Recognition of a VRR-NUC domain-containing protein by an antibody Fv

The target was a VRR-NUC domain-containing protein from Hyphomicrobiales, possibly a single domain of it, and the binder was an antibody Fv.

Target sequence: METRIVNDIPEWRYQAAVIARLHALEDDGYPLTCAGDMNRAKRSRRERMEAKVTGLTAGEPDVRVYVTGGVLLSIEVKTPTGSRSKNQKDRHKKLTDLGFIVITAKAATPEELADEVERIVRSYL

Starting design: VH: QVQLVQSGAEVKKPGASVKVSCKASGYTFTKYYINWMRQAPGQGLEWMGWIFPQVGRTTYADKFQGRVTFTLDTSISTAYMELSRLRSDDTAVYYCARLVETLPSKVDDPIWGQGTLVTVSS VL: DVVMTQSPLSLPVTLGQPASISCRSSQSLEYKYRKKLLHWYLQKPGQSPQLLIYEGSKRASGVPDRFSGSGSGTDFTLKISRVEAEDVGVYYCMQDLRGRPTFGQGTKLEIK

This is the structural model for those sequences.
């Protein structure tokens, strides 16, 4: 009999743990900085229209890490049960076809995801 | 069981190359760095570099830059170390390892391969 | 790269007596958000290295409590309260501050 894993932790908490970890690394003097996006924020119809016309792009990775040597890491965070949407797959392919680094990170807990992202980012330092 | 199993001992002549394999089992191969170390007879441990399987990035210690290459076959969870232009002072036991990682949320236990003796003699 | 300096390099000890090994780094192994990134390994004769102490003072699983680690910044110490025959081997400190691990030279512990 198969034990089913259920995830009740929302994705924004995963992203928040990643951002907090990256800020801590930056504060500790690692040669990086980062920015996050709230692509899943609730928006009114008007707010959605304004976001779209000003460049919010379906499938864009939510986390950007700027690393020494001019390297940009675009990171899509996923819950343990999450998978990439069609929009995400299409966008990631466009970015990688242009030569940009796009990484999907997935772990059981927000802190484990932050650990995984830290390992990835450190490999570019 | 979590383990790293290395290929067997090798005897080489100066100027040759050697390729040591390191097969991982019992854990997710792509999630952790594989470090390579060596230890000459009667000497201490010397870090040679690492490869990170998830993204294929490598780093080599300055002493080995230009002579060592790390590669992977992720389909069989195996890392490789190739050292070229061998000299007699490259005689050593070569180790692969997942070294201890101290991350803010957890510590992952280290795993060392059993070592591979490479003897370089004329 | 961070240079790790151990002393002594040779440590003959009478069975049952204490032993102490020092490790000094060329730069601090502590940051505001980082734990002490200093670890101790034991390599017993004929074996691969095994972890004894991580993060300066924490014992790895299965390590007897006669082993203790202390220190901060650039100066770290491994102590064995009562040396046993099975403690023979070479002790290494290692740092992993910025993804380029380095080892001390090793301290060979022998029963005299």
């Amino acid at each position: 009999m198969e034990t089913r894993i259920v995830n009740d932790i929302p994705e924004w908490r995963y992203q928040a743990a990643v951002i907090a970890r990256l800020h801590a690394l930056e504060d500790d003097g690692y040669p990086l900085t980062c920015a996050g996006d709230m692509n899943r924020a609730k928006r009114s119809r008007r707010e959605r229209m304004e976001a779209k016309v000003t460049g919010l792009t379906a499938g864009e990775p939510d986390v950007r890490v700027y690393v020494t040597g001019g390297v940009l890491l675009s990171i899509e965070v996923k819950t343990p049960t999450g998978s990439r949407s069609k929009n995400q797959k299409d966008r990631h392919k466009k970015l990688t076809d242009l030569g940009f680094i796009v990484i999907t990170a997935k772990a059981a807990t927000p802190e484990e995801l932050a650990d995984e992202v830290e390992r990835i980012v450190r490999s570019y330092l | 069981q979590v383990q790293l199993v290395q290929s067997g001992a090798e005897v080489k002549k100066p100027g040759a190359s050697v390729k040591v394999s390191c097969k991982a089992s019992g854990y997710t191969f792509t999630k952790y760095y594989i470090n390579w170390m060596r230890q000459a007879p009667g000497q201490g441990l010397e870090w040679m570099g690492w490869i990170f399987p998830q993204v294929g990035r490598t780093t080599y210690a300055d002493k080995f830059q230009g002579r060592v290459t790390f590669t992977l076959d992720t389909s069989i969870s195996t890392a490789y170390m190739e050292l070229s232009r061998l000299r007699s002072d490259d005689t050593a036991v070569y180790y692969c390892a997942r070294l201890v990682e101290t991350l803010p949320s957890k510590v992952d236990d280290p795993i060392w391969g059993q070592g591979t003796l490479v003897t370089v003699s004329s | 790269d961070v240079v790790m300096t151990q002393s002594p390099l040779s440590l003959p000890v009478t069975l049952g007596q204490p032993a102490s090994i020092s490790c000094r780094s060329s730069q601090s192994l502590e940051y505001k958000y980082r734990k002490k990134l200093l670890h101790w390994y034991l390599q017993k004769p004929g074996q691969s290295p095994q972890l004894l102490i991580y993060e300066g003072s924490k014992r790895a699983s299965g390590v007897p409590d006669r082993f203790s680690g202390s220190g901060s910044g650039t100066d770290f110490t491994l102590k064995i309260s009562r040396v046993e025959a099975e403690d023979v081997g070479v002790y290494y400190c290692m740092q992993d501050l910025r993804g380029r691990p380095t080892f001390g030279q090793g301290t060979k512990l022998e029963i005299k």

All structures and outcomes here were predicted by computation, and none was checked by experiment. Numbering runs sequentially along each chain, without an antibody scheme. Binder residues are marked heavy or light, and unmarked residues belong to the target.

In the starting design, the heavy chain lay along the target's C-terminal helix. Heavy Y32, Y33, W50 and F52 gathered around target R119, I120 and S123, heavy R57 reached the end of the helix, and heavy E101 formed a salt bridge with R119. The light chain covered the stretch from A24 to Y30, while light R34 paired with E118. This design was the first reference, the running best on which each trial was built and against which it was judged.

Trial 1. Heavy Y33R and light Y31A replaced two tyrosines. The first had rested against R119 and S123 and hydrogen-bonded to their backbone, and the second had lain on D28 and Y30. Taken together, the edits appeared to disfavor predicted binding. The variant could not be placed with confidence, but an arginine near R119 and R122 may have been repelled.

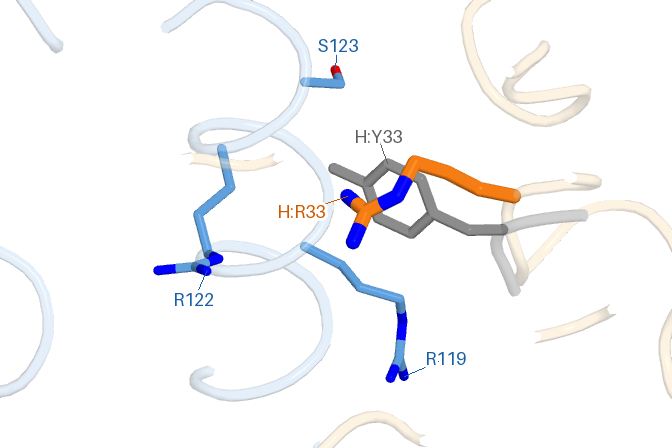
Heavy Y33R beside target R119, R122 and S123, with the old side chain gray, the new one orange and target residues blue. The close-ups each come from a single predicted structure, whose polar contacts are dashed; the text counts only contacts that most of the models share.

Trial 2. Heavy F52Q removed a ring touching R119, I120 and S123, and light R98D replaced an arginine hydrogen-bonded to the G29 backbone. Set against the reference, the variant's predicted affinity came out far behind. No reliable pose emerged. Lost nonpolar cover over I120, or a new carboxylate near D28, could have been responsible.

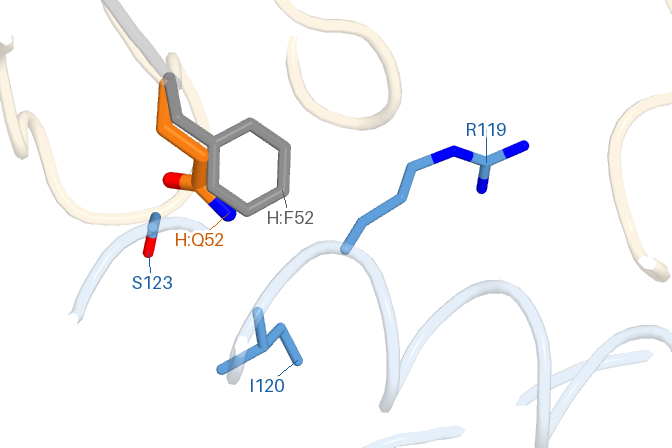
Heavy F52Q, laid onto the reference pose, with target R119, I120 and S123.

Trial 3. Heavy V55T/P104D changed a valine that grazed I103, I120, S123 and Y124, and a proline resting on R21. The computed consequence for complex formation was negligible, and the reference stayed. The threonine hydrogen-bonded to S123 and touched Y124, while the aspartate made only faint contact. Light R98 gained a bond to the D28 backbone and heavy Q54 lost its bond to E116, so gains and losses may have cancelled.

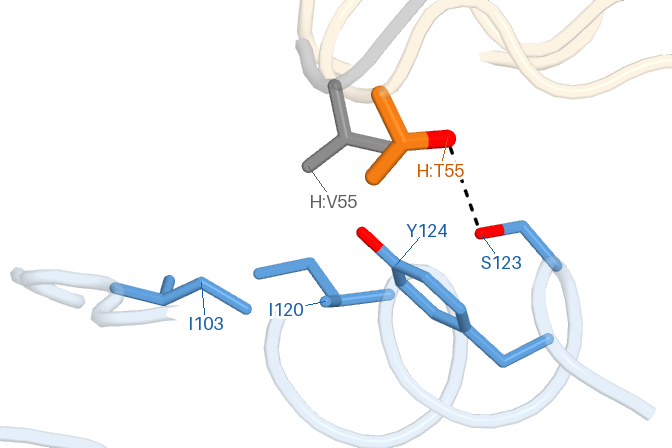
Heavy V55T with target I103, I120, S123 and Y124.

Trial 4. Heavy Y33E and light Y31K put charges in place of the tyrosine on R119 and S123 and the one on D28 and Y30. In prediction the mutant looked like a wash, and it was not kept. The glutamate formed a salt bridge with R122, and the lysine lay along D28 and bonded to its backbone. Possibly offsetting this, light R98 lost its bond to G29, and heavy E101 switched its salt bridge from R119 to R122.

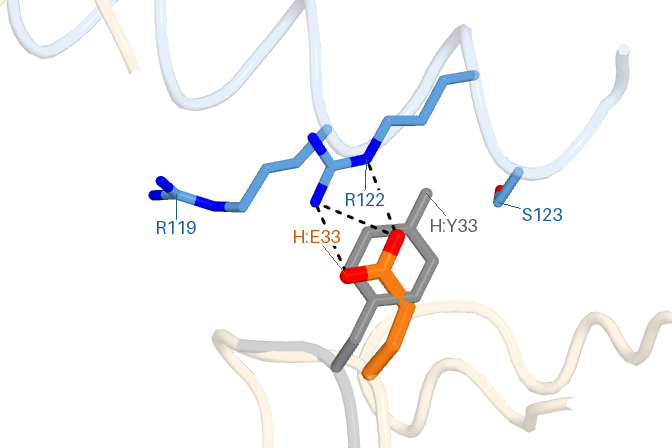
Heavy Y33E with target R119, R122 and S123.

Trial 5. Heavy L103S shortened a leucine lying against D115 and E118, and light R98Y replaced the arginine bonded to the G29 backbone. The modelled effect on binding was a probable improvement, and the variant became the reference. The tyrosine settled against Y30, which light Y31 released. The serine only brushed R21 and D115, and heavy K31 came against E116. Aromatic contact with Y30, or withdrawal of a leucine from acidic surroundings, could explain the gain.

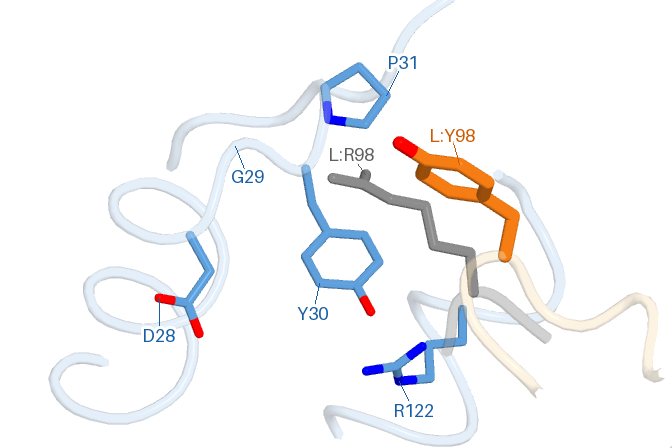
Light R98Y with target D28, G29, Y30, P31 and R122.

Trial 6. Heavy R57L/S103Y changed an arginine that touched S123 and Y124 and hydrogen-bonded to the S123 backbone, along with the serine near R21 and D115. As a pair, the edits appeared to disfavor computed binding strongly. The pose was uncertain. Leucine cannot donate a side-chain hydrogen bond, and the tyrosine may also have been too bulky.

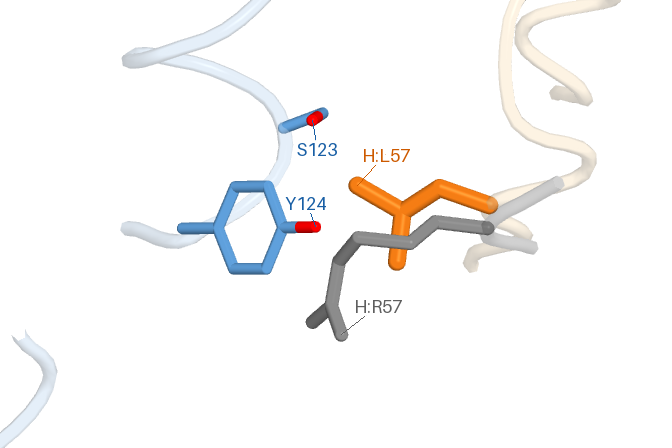
Heavy R57L, laid onto the reference pose, with target S123 and Y124.

Trial 7. Light Y31N/K35D replaced a tyrosine on D28 and a lysine with no lasting target contact. The predicted affinity came out behind that of the reference. The asparagine still touched D28 and added a hydrogen bond to Y30, the aspartate stayed clear, and heavy P104 met R21. These contacts did not explain the loss, though negative charge near D27 and D28 might.

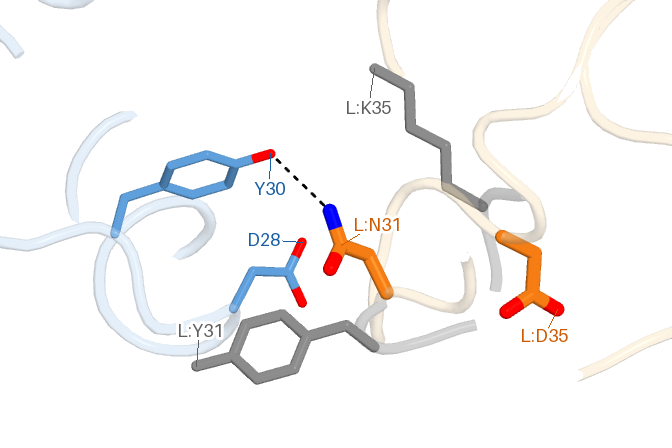
Light Y31N/K35D with target D28 and Y30, the old binder laid onto the new pose.

Trial 8. Heavy Q54L/R57V replaced a glutamine that bonded to E116 and touched I120, and the arginine bonded to the S123 backbone. The predicted consequence for complex formation was a large loss. Both new side chains kept the same neighbors but made no hydrogen bonds, and heavy K31 no longer lay against E116. Nonpolar contact alone was apparently a poor substitute.

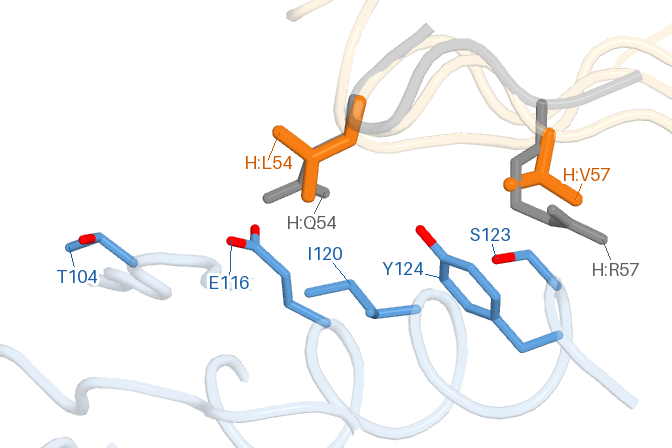
Heavy Q54L/R57V with target T104, E116, I120, S123 and Y124.

Trial 9. Heavy Y33S/P104Q removed the ring on R119 and S123 and a proline that skimmed R21. The modelled mutant looked like a step backward. Neither new residue held a contact with the target, although heavy V55 reached Y124. The space left by the ring was a likely cost, and losing proline may have loosened its loop.

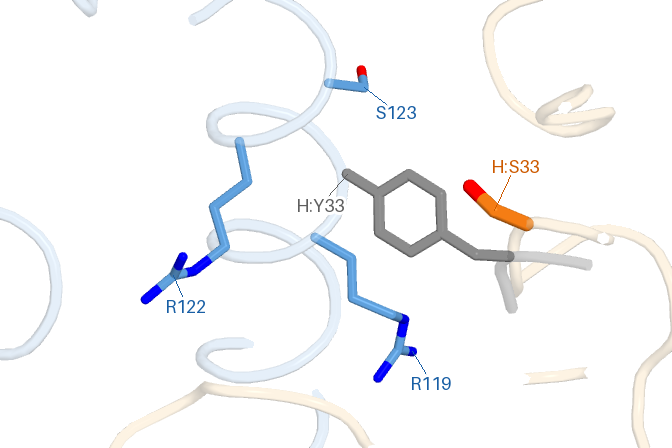
Heavy Y33S with target R119, R122 and S123.

Trial 10. Heavy E101D shortened the glutamate that lay against R119 and paired with its charge, and light L37N replaced a leucine at the edge of Y30. The prediction was a probable impairment of binding. The aspartate kept the salt bridge without the close packing, the asparagine made no lasting contact, and heavy P104 met R21. This suggested that contact surface mattered as well as charge.

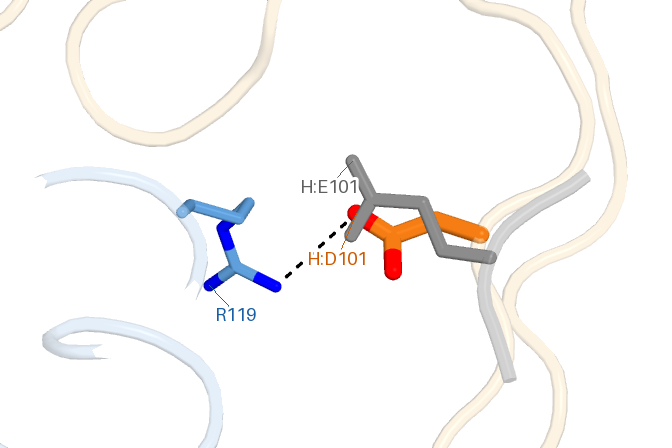
Heavy E101D with target R119.

Trial 11. Heavy K31N/E101W replaced a lysine that paired with E116 and bonded to the K106 backbone, and the glutamate paired with R119. Together, the edits appeared neutral for predicted binding, and the reference stood. The asparagine kept only a main-chain hydrogen bond to R119, while the tryptophan spread over D115, E118 and R119. Its broad face may have made up for the lost salt bridges.

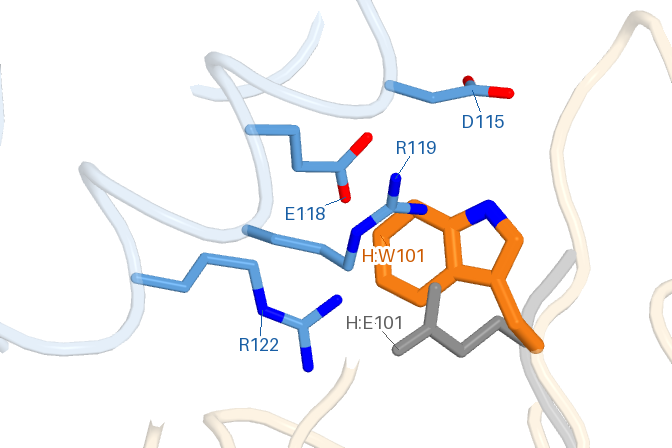
Heavy E101W with target D115, E118, R119 and R122.

Trial 12. Heavy Y33K/R57I changed the tyrosine on R119 and S123 and the arginine on S123 and Y124, both hydrogen-bonded to the target backbone. Compared with the reference, the computed affinity came out far behind. No dependable pose was found. The lysine probably faced like charges, and isoleucine could not replace the arginine's hydrogen bond.

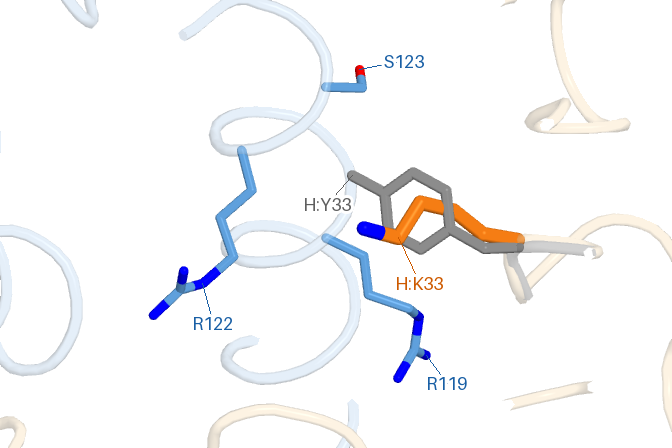
Heavy Y33K, laid onto the reference pose, with target R119, R122 and S123.

Trial 13. Heavy Y33F removed the hydroxyl bonded to the backbone of R119 and S123, and light Y31K replaced the ring on D28. The modelled consequence for complex formation was a gain, and this became the reference. The phenylalanine lay against R119, R122 and S123, and the lysine touched D28 and bonded to its backbone. Heavy V55 reached I103, while heavy E101 lost its salt bridge to R119. The hydroxyl seemed dispensable, though neither edit was tested alone.

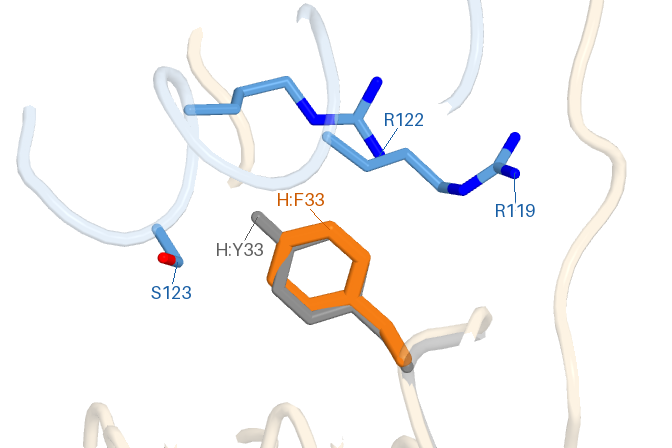
Heavy Y33F with target R119, R122 and S123.

Trial 14. Heavy R57E/P104L reversed the charge of the residue bonded to the S123 backbone and replaced a proline grazing R21 and E111. In prediction the mutant looked like a long step backward. The glutamate still touched S123 and Y124 but lost the hydrogen bond, presumably because a carboxylate cannot donate to a carbonyl. The leucine's contact with R21, and new salt bridges from heavy E101 and heavy D108 to R119, did not compensate.

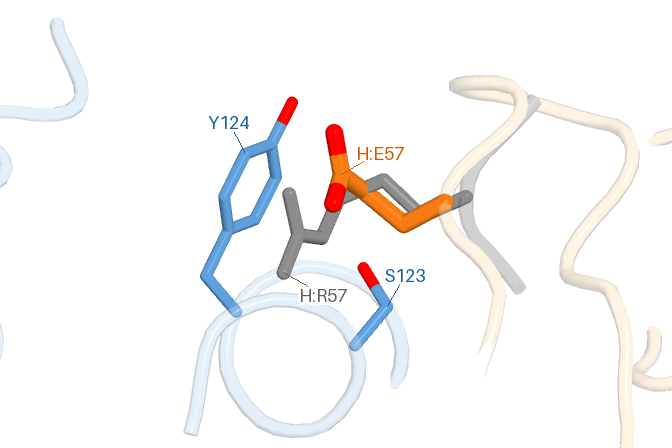
Heavy R57E with target S123 and Y124.

Trial 15. Heavy Y32F/P104L took the hydroxyl from a ring resting on R119 and again replaced the proline near R21 and E111. The computed effect on binding was a probable impairment. The phenylalanine stayed on R119 and the leucine scarcely reached R21, so the contacts offered little explanation. Since trial 14 shared heavy P104L and fared worse, heavy R57E probably carried a cost of its own.

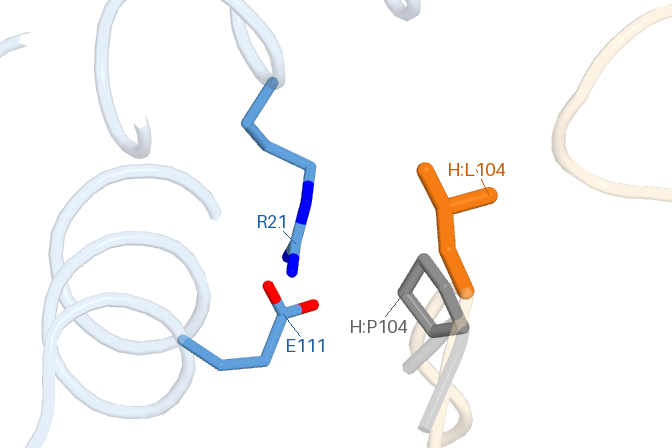
Heavy P104L with target R21 and E111.

Trial 16. Heavy V55F enlarged a valine touching I103, and light L37Y enlarged the leucine at the edge of Y30. Taken together, the edits appeared to favor predicted binding, and the variant became the reference. The phenylalanine spanned I103, I120 and Y124, and the tyrosine met Y30 and hydrogen-bonded to D28. Light Y98 gained contact with G29 and a bond to the D28 backbone, while heavy Q54 let go of E116 and I120. The rings likely filled space that the smaller residues had left open.

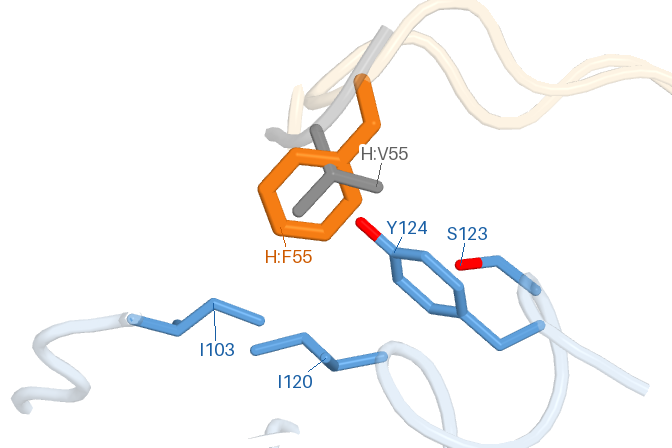
Heavy V55F with target I103, I120, S123 and Y124.

Trial 17. Heavy F52Y/R57Y added a hydroxyl to the ring on R119, I120 and S123, and replaced the arginine bonded to the S123 backbone. The predicted affinity came out far behind the reference. The variant had no trustworthy pose. Crowding by the hydroxyl and loss of the arginine's bond were both plausible causes.

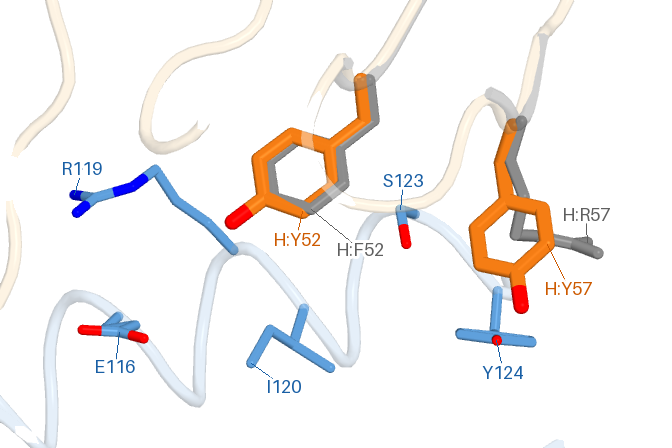
Heavy F52Y/R57Y, laid onto the reference pose, with target E116, R119, I120, S123 and Y124.

The best design came from trial 16 and carried heavy Y33F/V55F/L103S and light Y31K/L37Y/R98Y. It was predicted to bind far better than the start, and its interface was modelled with confidence.

Final design: VH: QVQLVQSGAEVKKPGASVKVSCKASGYTFTKYFINWMRQAPGQGLEWMGWIFPQFGRTTYADKFQGRVTFTLDTSISTAYMELSRLRSDDTAVYYCARLVETSPSKVDDPIWGQGTLVTVSS VL: DVVMTQSPLSLPVTLGQPASISCRSSQSLEKKYRKKYLHWYLQKPGQSPQLLIYEGSKRASGVPDRFSGSGSGTDFTLKISRVEAEDVGVYYCMQDLYGRPTFGQGTKLEIK

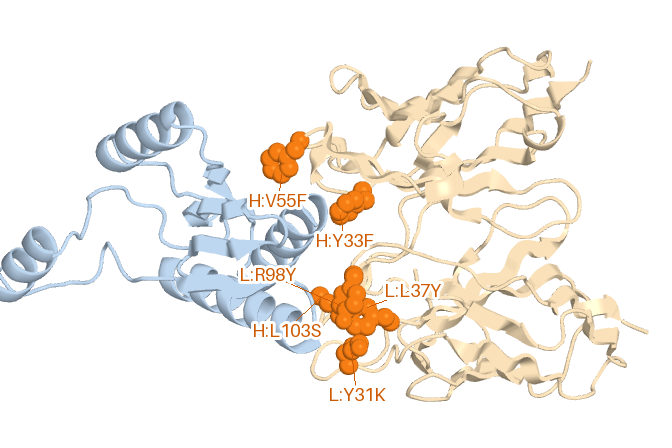
The final complex, with the target pale blue, the binder pale orange and side chains that differ from the start as orange spheres.

On the target's C-terminal helix, the predictions favored aromatic cover: rings at heavy 32, 33, 50 and 52 around R119, I120, R122 and S123, and phenylalanine at heavy 55 over the nonpolar patch of I103, I120 and Y124. They favored arginine at heavy 57, donating a hydrogen bond to the S123 backbone, and every variant lacking it fared far worse. Heavy K31 and heavy E101 supplied opposite charges for E116 and R122, although their joint replacement by asparagine and tryptophan was tolerated. Around D28 to Y30, the predictions favored tyrosines at light 37 and 98, lysine at light 31, and main-chain hydrogen bonds from light 32 to 34 to D28.

Disfavored designs included those with a positive or very small residue at heavy 33, a polar group at heavy 52, a shortened acid at heavy 101, or a new acid at light 35 or 98. No variant replacing heavy P104 came out ahead. Because every trial paired two edits, these preferences for single positions remain inferences.